# Mutating a minibinder against a thioredoxin-like fold protein

The target is a thioredoxin-like fold domain-containing protein from Bacteria candidate phyla.

Target sequence: MILKIFISPNCPNCPPAKELGKKLEYEKADKINVEWYDITEVDGMAEGAFYSIQATPSFVLINESGQEIKSWRGETPTPDEIFEKAR

Starting binder sequence: QVKYELLKVKKEERNDERVLVLVLKLEGRDSPVAVPFRERPNHPDPANFYFAGGKQRYVPILRLDDKVIAFKLEDHLVEVRREDIEEALKRQ

The predicted pose of the binder on its target:
Amino acid sequence: MILKIFISPNCPNCPPAKELGKKLEYEKADKINVEWYDITEVDGMAEGAFYSIQATPSFVLINESGQEIKSWRGETPTPDEIFEKAR
Amino acid sequence: QVKYELLKVKKEERNDERVLVLVLKLEGRDSPVAVPFRERPNHPDPANFYFAGGKQRYVPILRLDDKVIAFKLEDHLVEVRREDIEEALKRQ
């Protein structure tokens, strides 16, 4: 799985998102790959437009087939929400 | 018309939809803009929005053919050549 994390420099709600992303990279690297996108930079702008990101922080969870499973837009999920099986 | 520099192109097919994103530096603006163009096989009308300051805004398409994509971004007419898009894709 890939978790795409969208942030920006002037983002008051981004510190918890950065903490979550770093924790996942350290503790869950065998289960999830974290990708970081700054929406003020060219590459992050492109990825953000592709996923219709309108706020930071935002998270997009991608499965192994490359499909979007879930997103959290303008908010930070808990780790349980990321690994929760869909019903 | 305004002059542009095409900084990046992202072109990908997902979920039966073609998505083309252009990241443009436009004459007279301080920051680049990202403009997505979406095309569905079963619904040929493109849905077009651009990403500015964390908000998505609608972009009227004025011309869409094999030579150009022309659209209106706020008060600016932007005409992007398909040739420039293809050249940018080769560099990436």

All structures and binding effects described here are predicted by computation; none has been measured.

1. The first candidate is R14E/F51M. In the starting binder, R14 rests against target F50, and F51 against target I53 and Q54. The pair is predicted to weaken binding greatly, and the start remains the running best. No reliable bound arrangement emerges, so there are no new contacts to inspect. The charge reversal, the loss of the aromatic ring or both could be responsible.

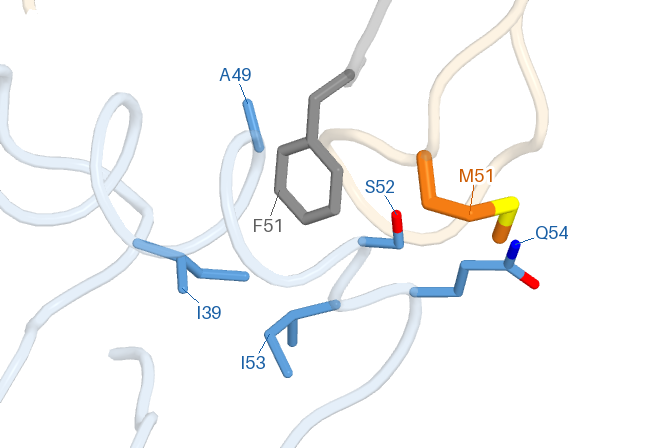
F51M overlaid on the earlier pose near target S52, I53 and Q54, with the old side chain gray, the new one orange and target residues blue. Dashes in these pictures mark polar contacts in a single prediction; the text counts only contacts that most of the models share.

2. R38Y replaces an arginine on the binder's third strand that hydrogen-bonds to target S52. Predicted binding weakens sharply, and the mutation is dropped. The binder can no longer be placed with confidence. Perhaps a rigid ring fits poorly where a flexible chain could adjust, but no contacts are available to confirm that.

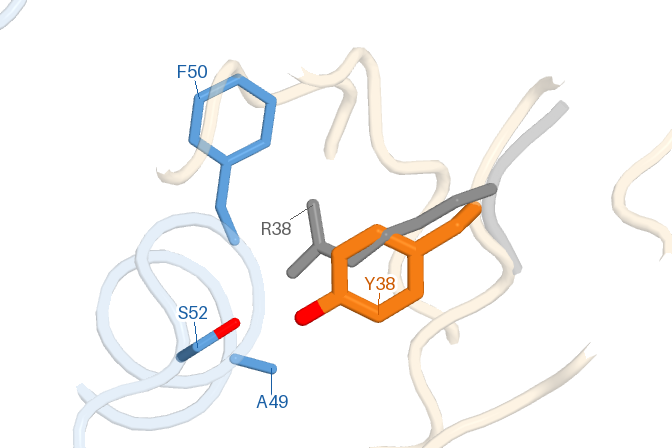
R38Y overlaid on the earlier pose, with target A49, F50 and S52.

3. L7F/K8Y changes neighbors on the first strand. Binder L7 touches target V42, while K8 lies across target V42, D43 and A46 and forms a salt bridge with D43. This candidate is predicted to bind far more weakly than the running best. Its docking is uncertain. Added aromatic bulk and the lost positive charge are both plausible causes, and this pair cannot separate them.

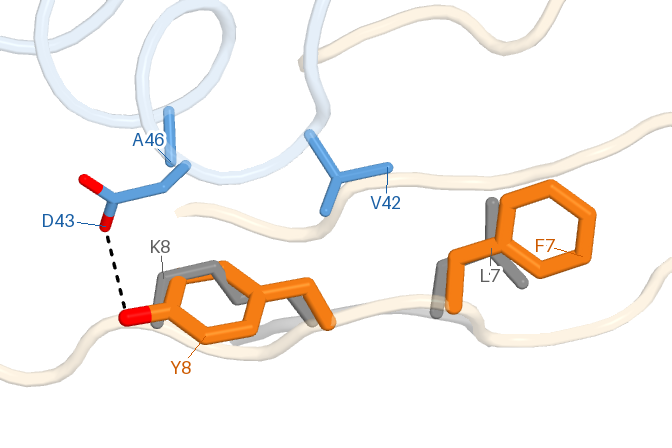
L7F and K8Y beside target V42, D43 and A46.

4. In K10N/G54V, the binder's lysine starts out against target A46 and F50, salt-bridged to E47, and its loop glycine only grazes target Q54. The mutations are predicted to weaken binding and are not kept. N10 hardly reaches A46, and V54 finds no lasting contact. Binder R14 picks up the E47 bridge but comes near the like charge of target K4, and binder Q56 loses its hydrogen bond to target Q54. Lost nonpolar packing at position 10 is a likely cost, though neither mutation is isolated.

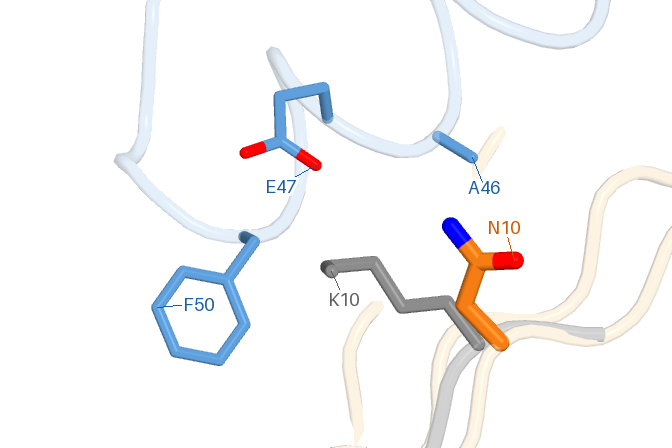
K10N with target A46, E47 and F50.

5. R38E reverses the charge of the binder arginine that hydrogen-bonds to target S52. Predicted binding is essentially unchanged, and the running best keeps R38. The glutamate makes no persistent target contact, so the hydrogen bond appears dispensable. That suggests the trouble with tyrosine here came from the ring itself more than from removing arginine.

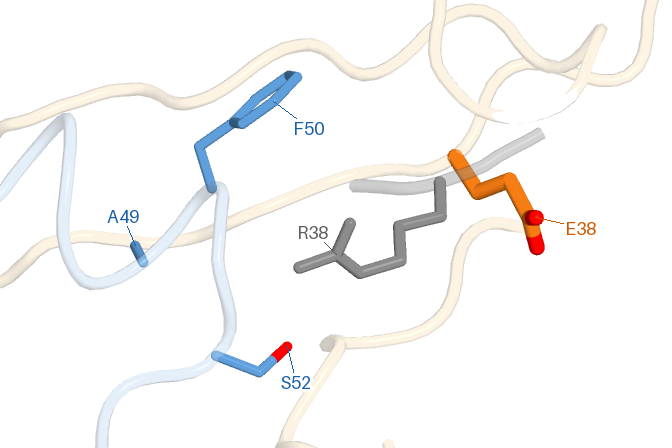
R38E with target A49, F50 and S52.

6. Q56A trims a binder loop glutamine that hydrogen-bonds to target Q54. It makes no appreciable difference to predicted binding and is not carried forward. Alanine still sits against Q54. A hydrogen bond between flexible polar side chains often earns little, because water can satisfy both partners, and that may be the case here.

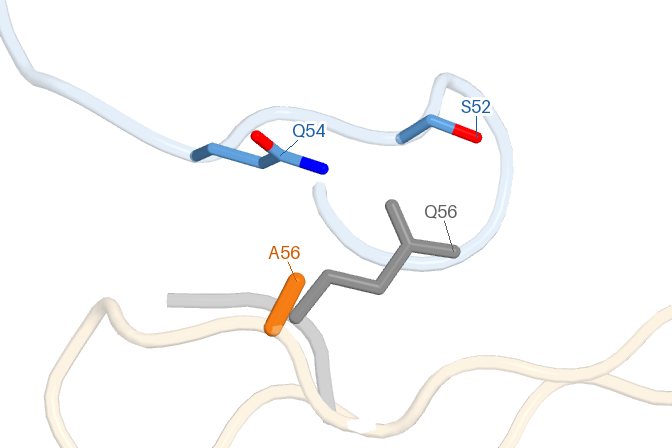
Q56A near target S52 and Q54.

7. G54Y puts a large aromatic residue in place of the binder loop glycine that brushes target Q54. Binding is predicted to stay about level, so the running best stands. Y54 has no settled partner on the target. Elsewhere, binder R14 gains contact with target Y51, and binder Q56 loses its hydrogen bond. Position 54 seems to tolerate bulk because the side chain stays clear of the interface.

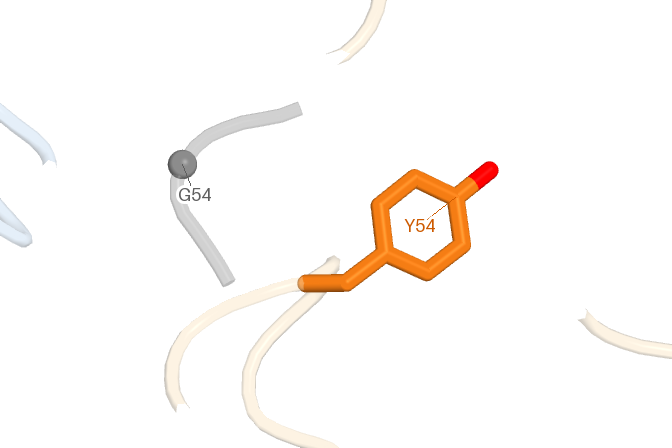
G54Y, with the old binder overlaid on the new pose and no target residue close enough to draw.

8. K8R exchanges one basic residue for another where the binder lies over target V42, D43 and A46 and pairs with the charge of D43. The exchange is predicted to weaken binding, so lysine stays. Arginine preserves the salt bridge and the V42 contact but no longer packs against D43 or A46. Charge alone seems insufficient: the fit of lysine's slender chain along the target helix probably matters too.

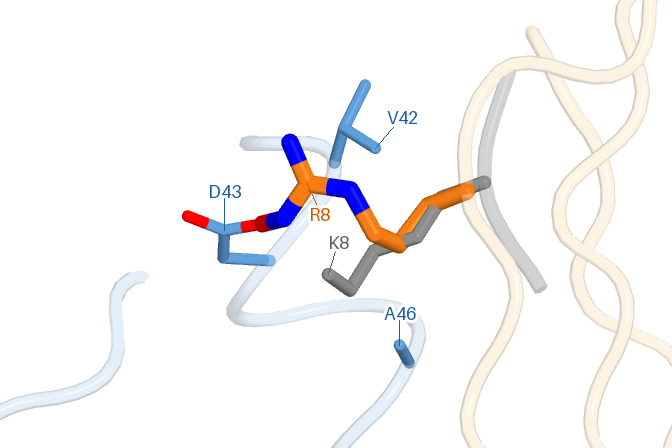
K8R with target V42, D43 and A46.

9. A34K/Q56E introduces two charges, one at a third-strand alanine touching target M45, the other at the loop glutamine bonded to target Q54. A large loss of binding is predicted, and both are discarded. The candidate has no dependable bound structure. A long, charged lysine may fit badly against the methionine, but the glutamate could also contribute.

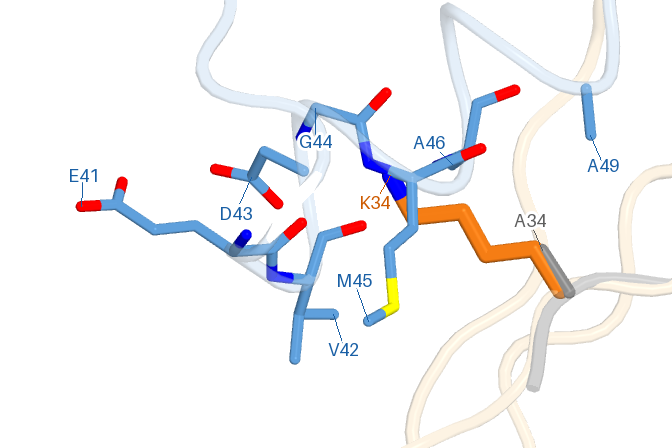
A34K overlaid on the earlier pose, with target M45 and neighbors including V42, A46 and A49.

10. V21E/A34G alters binder V21, on the second strand against target A46, A49 and F50, along with the alanine that meets target M45. Predicted binding falls far below that of the running best. With no trustworthy placement, the explanation rests on chemistry: burying a carboxylate against a nonpolar patch is costly, and glycine both removes a methyl group and can loosen a strand. Either might be enough.

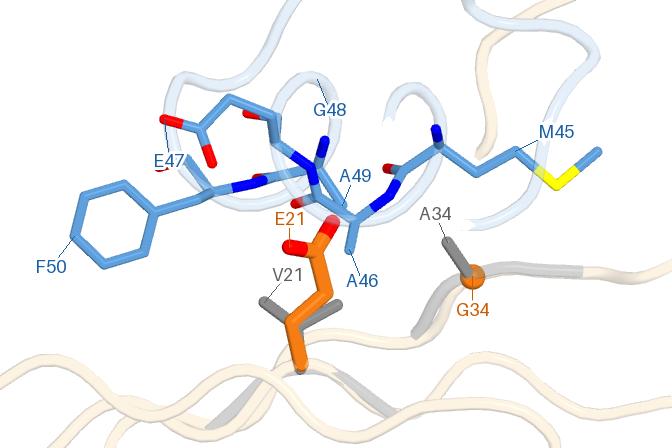
V21E and A34G overlaid on the earlier pose, with target residues M45 through F50.

11. P36S/Q56N replaces a third-strand proline that rests on target A49 and shortens the glutamine bonded to target Q54. Together they are predicted to strengthen binding, and this candidate becomes the running best. S36 only skims A49, and N56 lies against Q54. Binder R14 gains contact with target Y51, while binder K10 loses touch with target A46. These contacts do not readily explain the gain. Removing proline may let the strand settle into a more regular shape, but neither mutation can be credited alone.

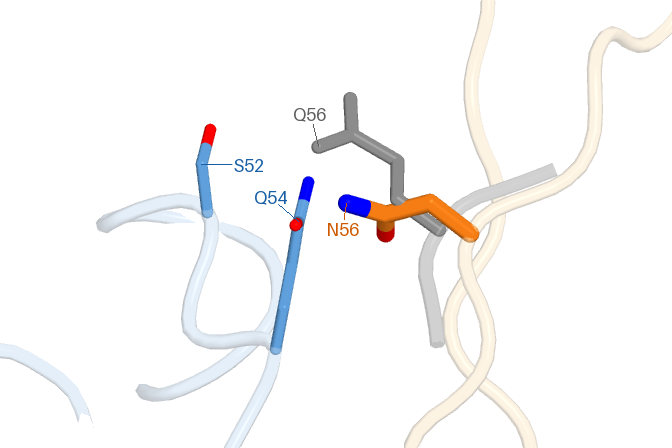
Q56N near target S52 and Q54.

12. K8Y is now made alone, replacing the binder lysine that covers target V42, D43 and A46 and bridges to D43. It is predicted to weaken binding severely and is rejected. Tyrosine keeps V42 and A46 but loses both the packing and the salt bridge with D43. A neutral ring apparently cannot stand in for lysine beside this aspartate.

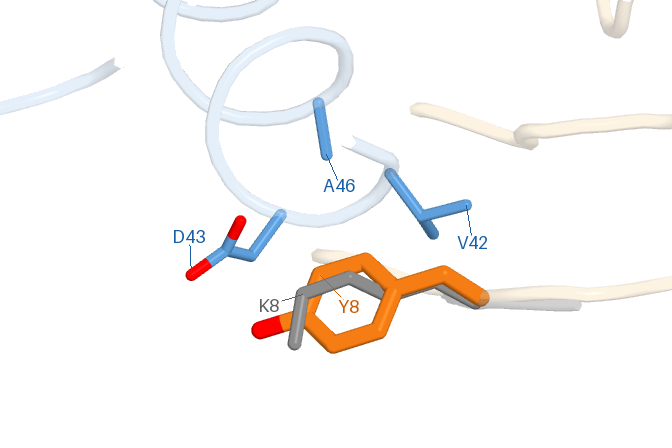
K8Y with target V42, D43 and A46.

13. Next comes K10I/G54F. In the running best, K10 bridges to target E47 and touches target F50, while G54 just brushes target Q54. Stronger binding is predicted, and both mutations join the running best. I10 gives up the salt bridge but contacts both A46 and F50 of the target; F54 makes no stable contact. Isoleucine favors strands and suits this nonpolar patch, which would also fit the poor showing of the candidate with asparagine here. Position 10 is the likelier source, although an indirect effect of F54 remains possible.

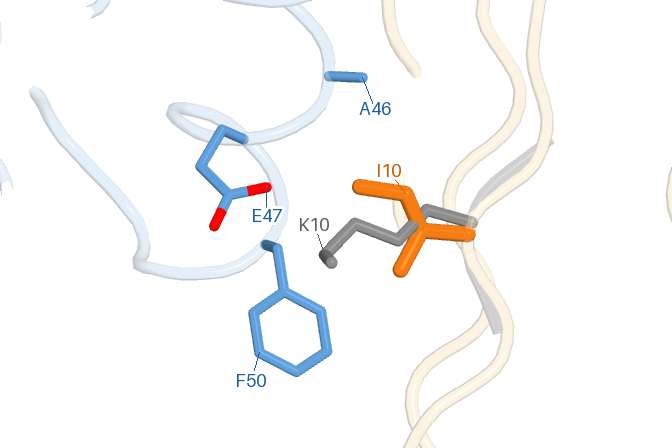
K10I with target A46, E47 and F50.

14. E12R reverses the charge of a first-strand glutamate that lies against target F50. The mutation is predicted to strengthen binding and is carried forward. R12 keeps the F50 contact and forms a salt bridge with target E47, the former partner of binder K10. It also approaches the positive charge of target K4, but the new pairing seems to outweigh that repulsion.

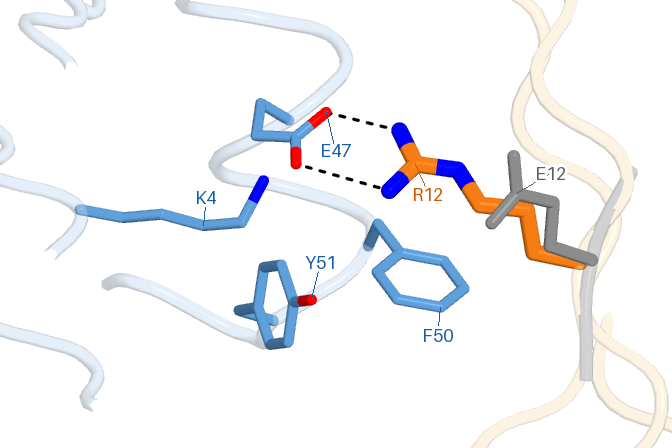
E12R with target K4, E47, F50 and Y51.

15. K8Y/S36H changes the binder lysine that bridges to target D43 and the serine that skims target A49. Relative to the running best, predicted binding weakens, and neither is kept. Y8 covers target V42, D43 and A46 without a salt bridge, and H36 still scarcely meets A49. Binder R14 also loses target Y51, and binder R38 its hydrogen bond to target S52. The missing charge pair is a likely cause, with histidine's share unresolved.

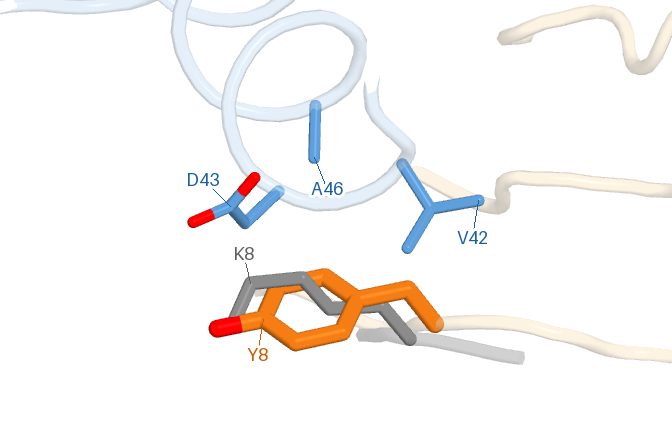
K8Y beside target V42, D43 and A46.

16. E13V replaces a first-strand glutamate in only marginal contact with target F50. The predicted effect on binding is negligible, and the running best retains E13. Valine is just as peripheral. Side chains alternate faces along a strand, so with binder R12 and R14 facing the target, this one probably points away.

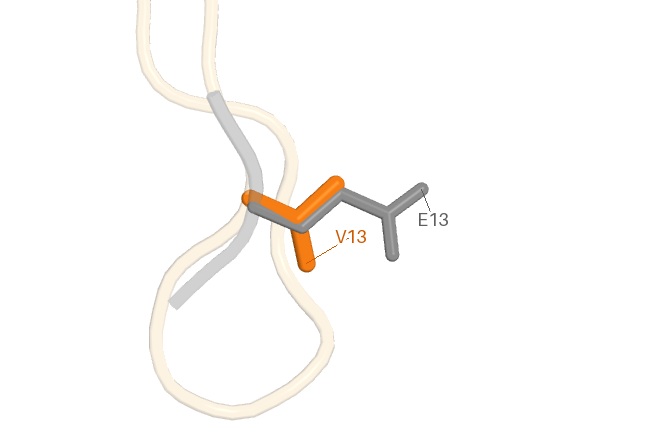
E13V, with no target residue near enough to be drawn.

17. K8Y is made singly on the current running best, where K8 still spans target V42, D43 and A46 and bridges to D43. Weaker binding is predicted, and lysine is retained. The tyrosine touches those same residues, so the absent salt bridge is the clearest difference and the probable reason.

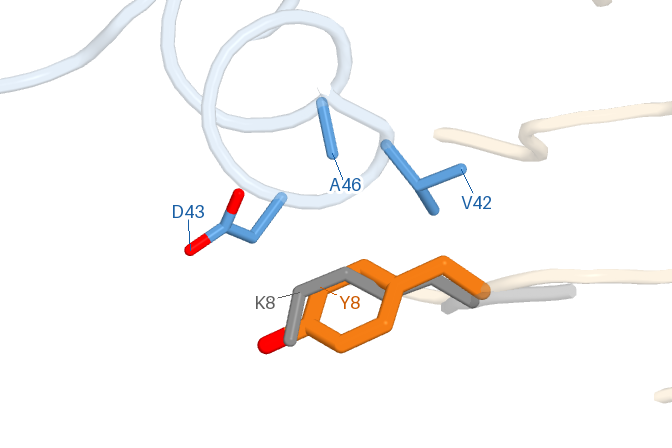
K8Y shown with target V42, D43 and A46.

18. K8Y/L24I combines replacement of that lysine, the partner of target D43, with a change at a second-strand leucine that has no regular target contact. The combination is predicted to weaken binding and is set aside. Y8 again lies over target V42, D43 and A46 without the bridge, and I24 stays out of the interface. The loss most likely comes from position 8, as it does without L24I.

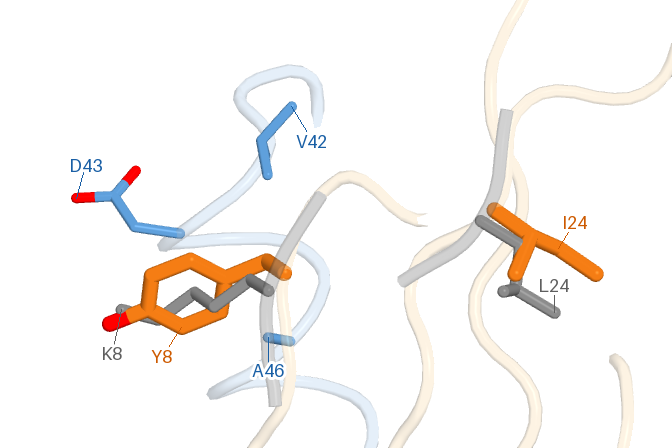
K8Y and L24I, with target V42, D43 and A46.

The overall best is candidate 14, which carries K10I/E12R/P36S/G54F/Q56N. It is predicted to bind far more strongly than the start, and its interface is modelled with confidence.

Final binder sequence: QVKYELLKVIKRERNDERVLVLVLKLEGRDSPVAVSFRERPNHPDPANFYFAGFKNRYVPILRLDDKVIAFKLEDHLVEVRREDIEEALKRQ

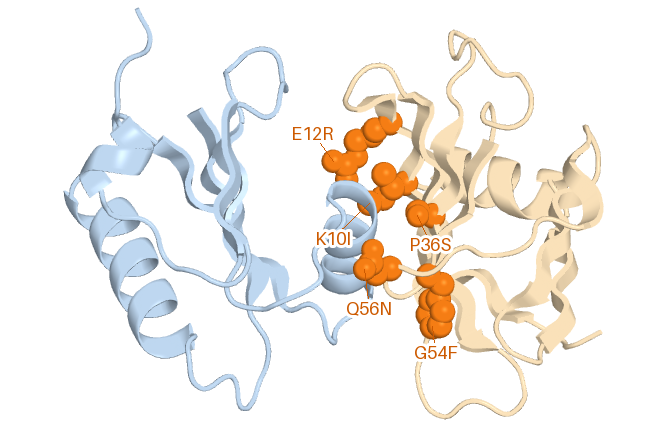
The whole final complex, with the target pale blue, the binder pale orange and side chains that differ from the start as orange spheres.

The predictions favor a binder that lays nonpolar strand residues over the target helix around V42, M45, A46, A49 and F50. Binder L7 and V23 cover V42, P32 and A34 meet M45, and I10, V19 and V21 gather around F50, with I10, V21 and V23 also reaching A46. Compact hydrophobic side chains suit this core. Candidates with a charge at 21 or 34, or asparagine at 10, fare poorly, although each carries a second mutation.

Beside the core, the predictions favor positive partners for the target's acids: lysine at binder position 8 for D43 and arginine at 12 for E47. Position 8 seems to need both charge and fit, so tyrosine and arginine are best avoided there. In the final model, binder R14 also rests on target F50 and Y51 and bridges to target E68, despite the nearby like charge of target R73.

The rim is more forgiving. Binder R38 hydrogen-bonds to target S52 and the backbone of A49 and F50, and binder N56 to target Q54, yet the starting bonds at these positions can be lost at little predicted cost. Serine at 36 with asparagine at 56 is favored as a pair, and positions 13 and 54 accept some variation. Even at the rim, the predictions argue against tyrosine at 38 and against the combination R14E/F51M.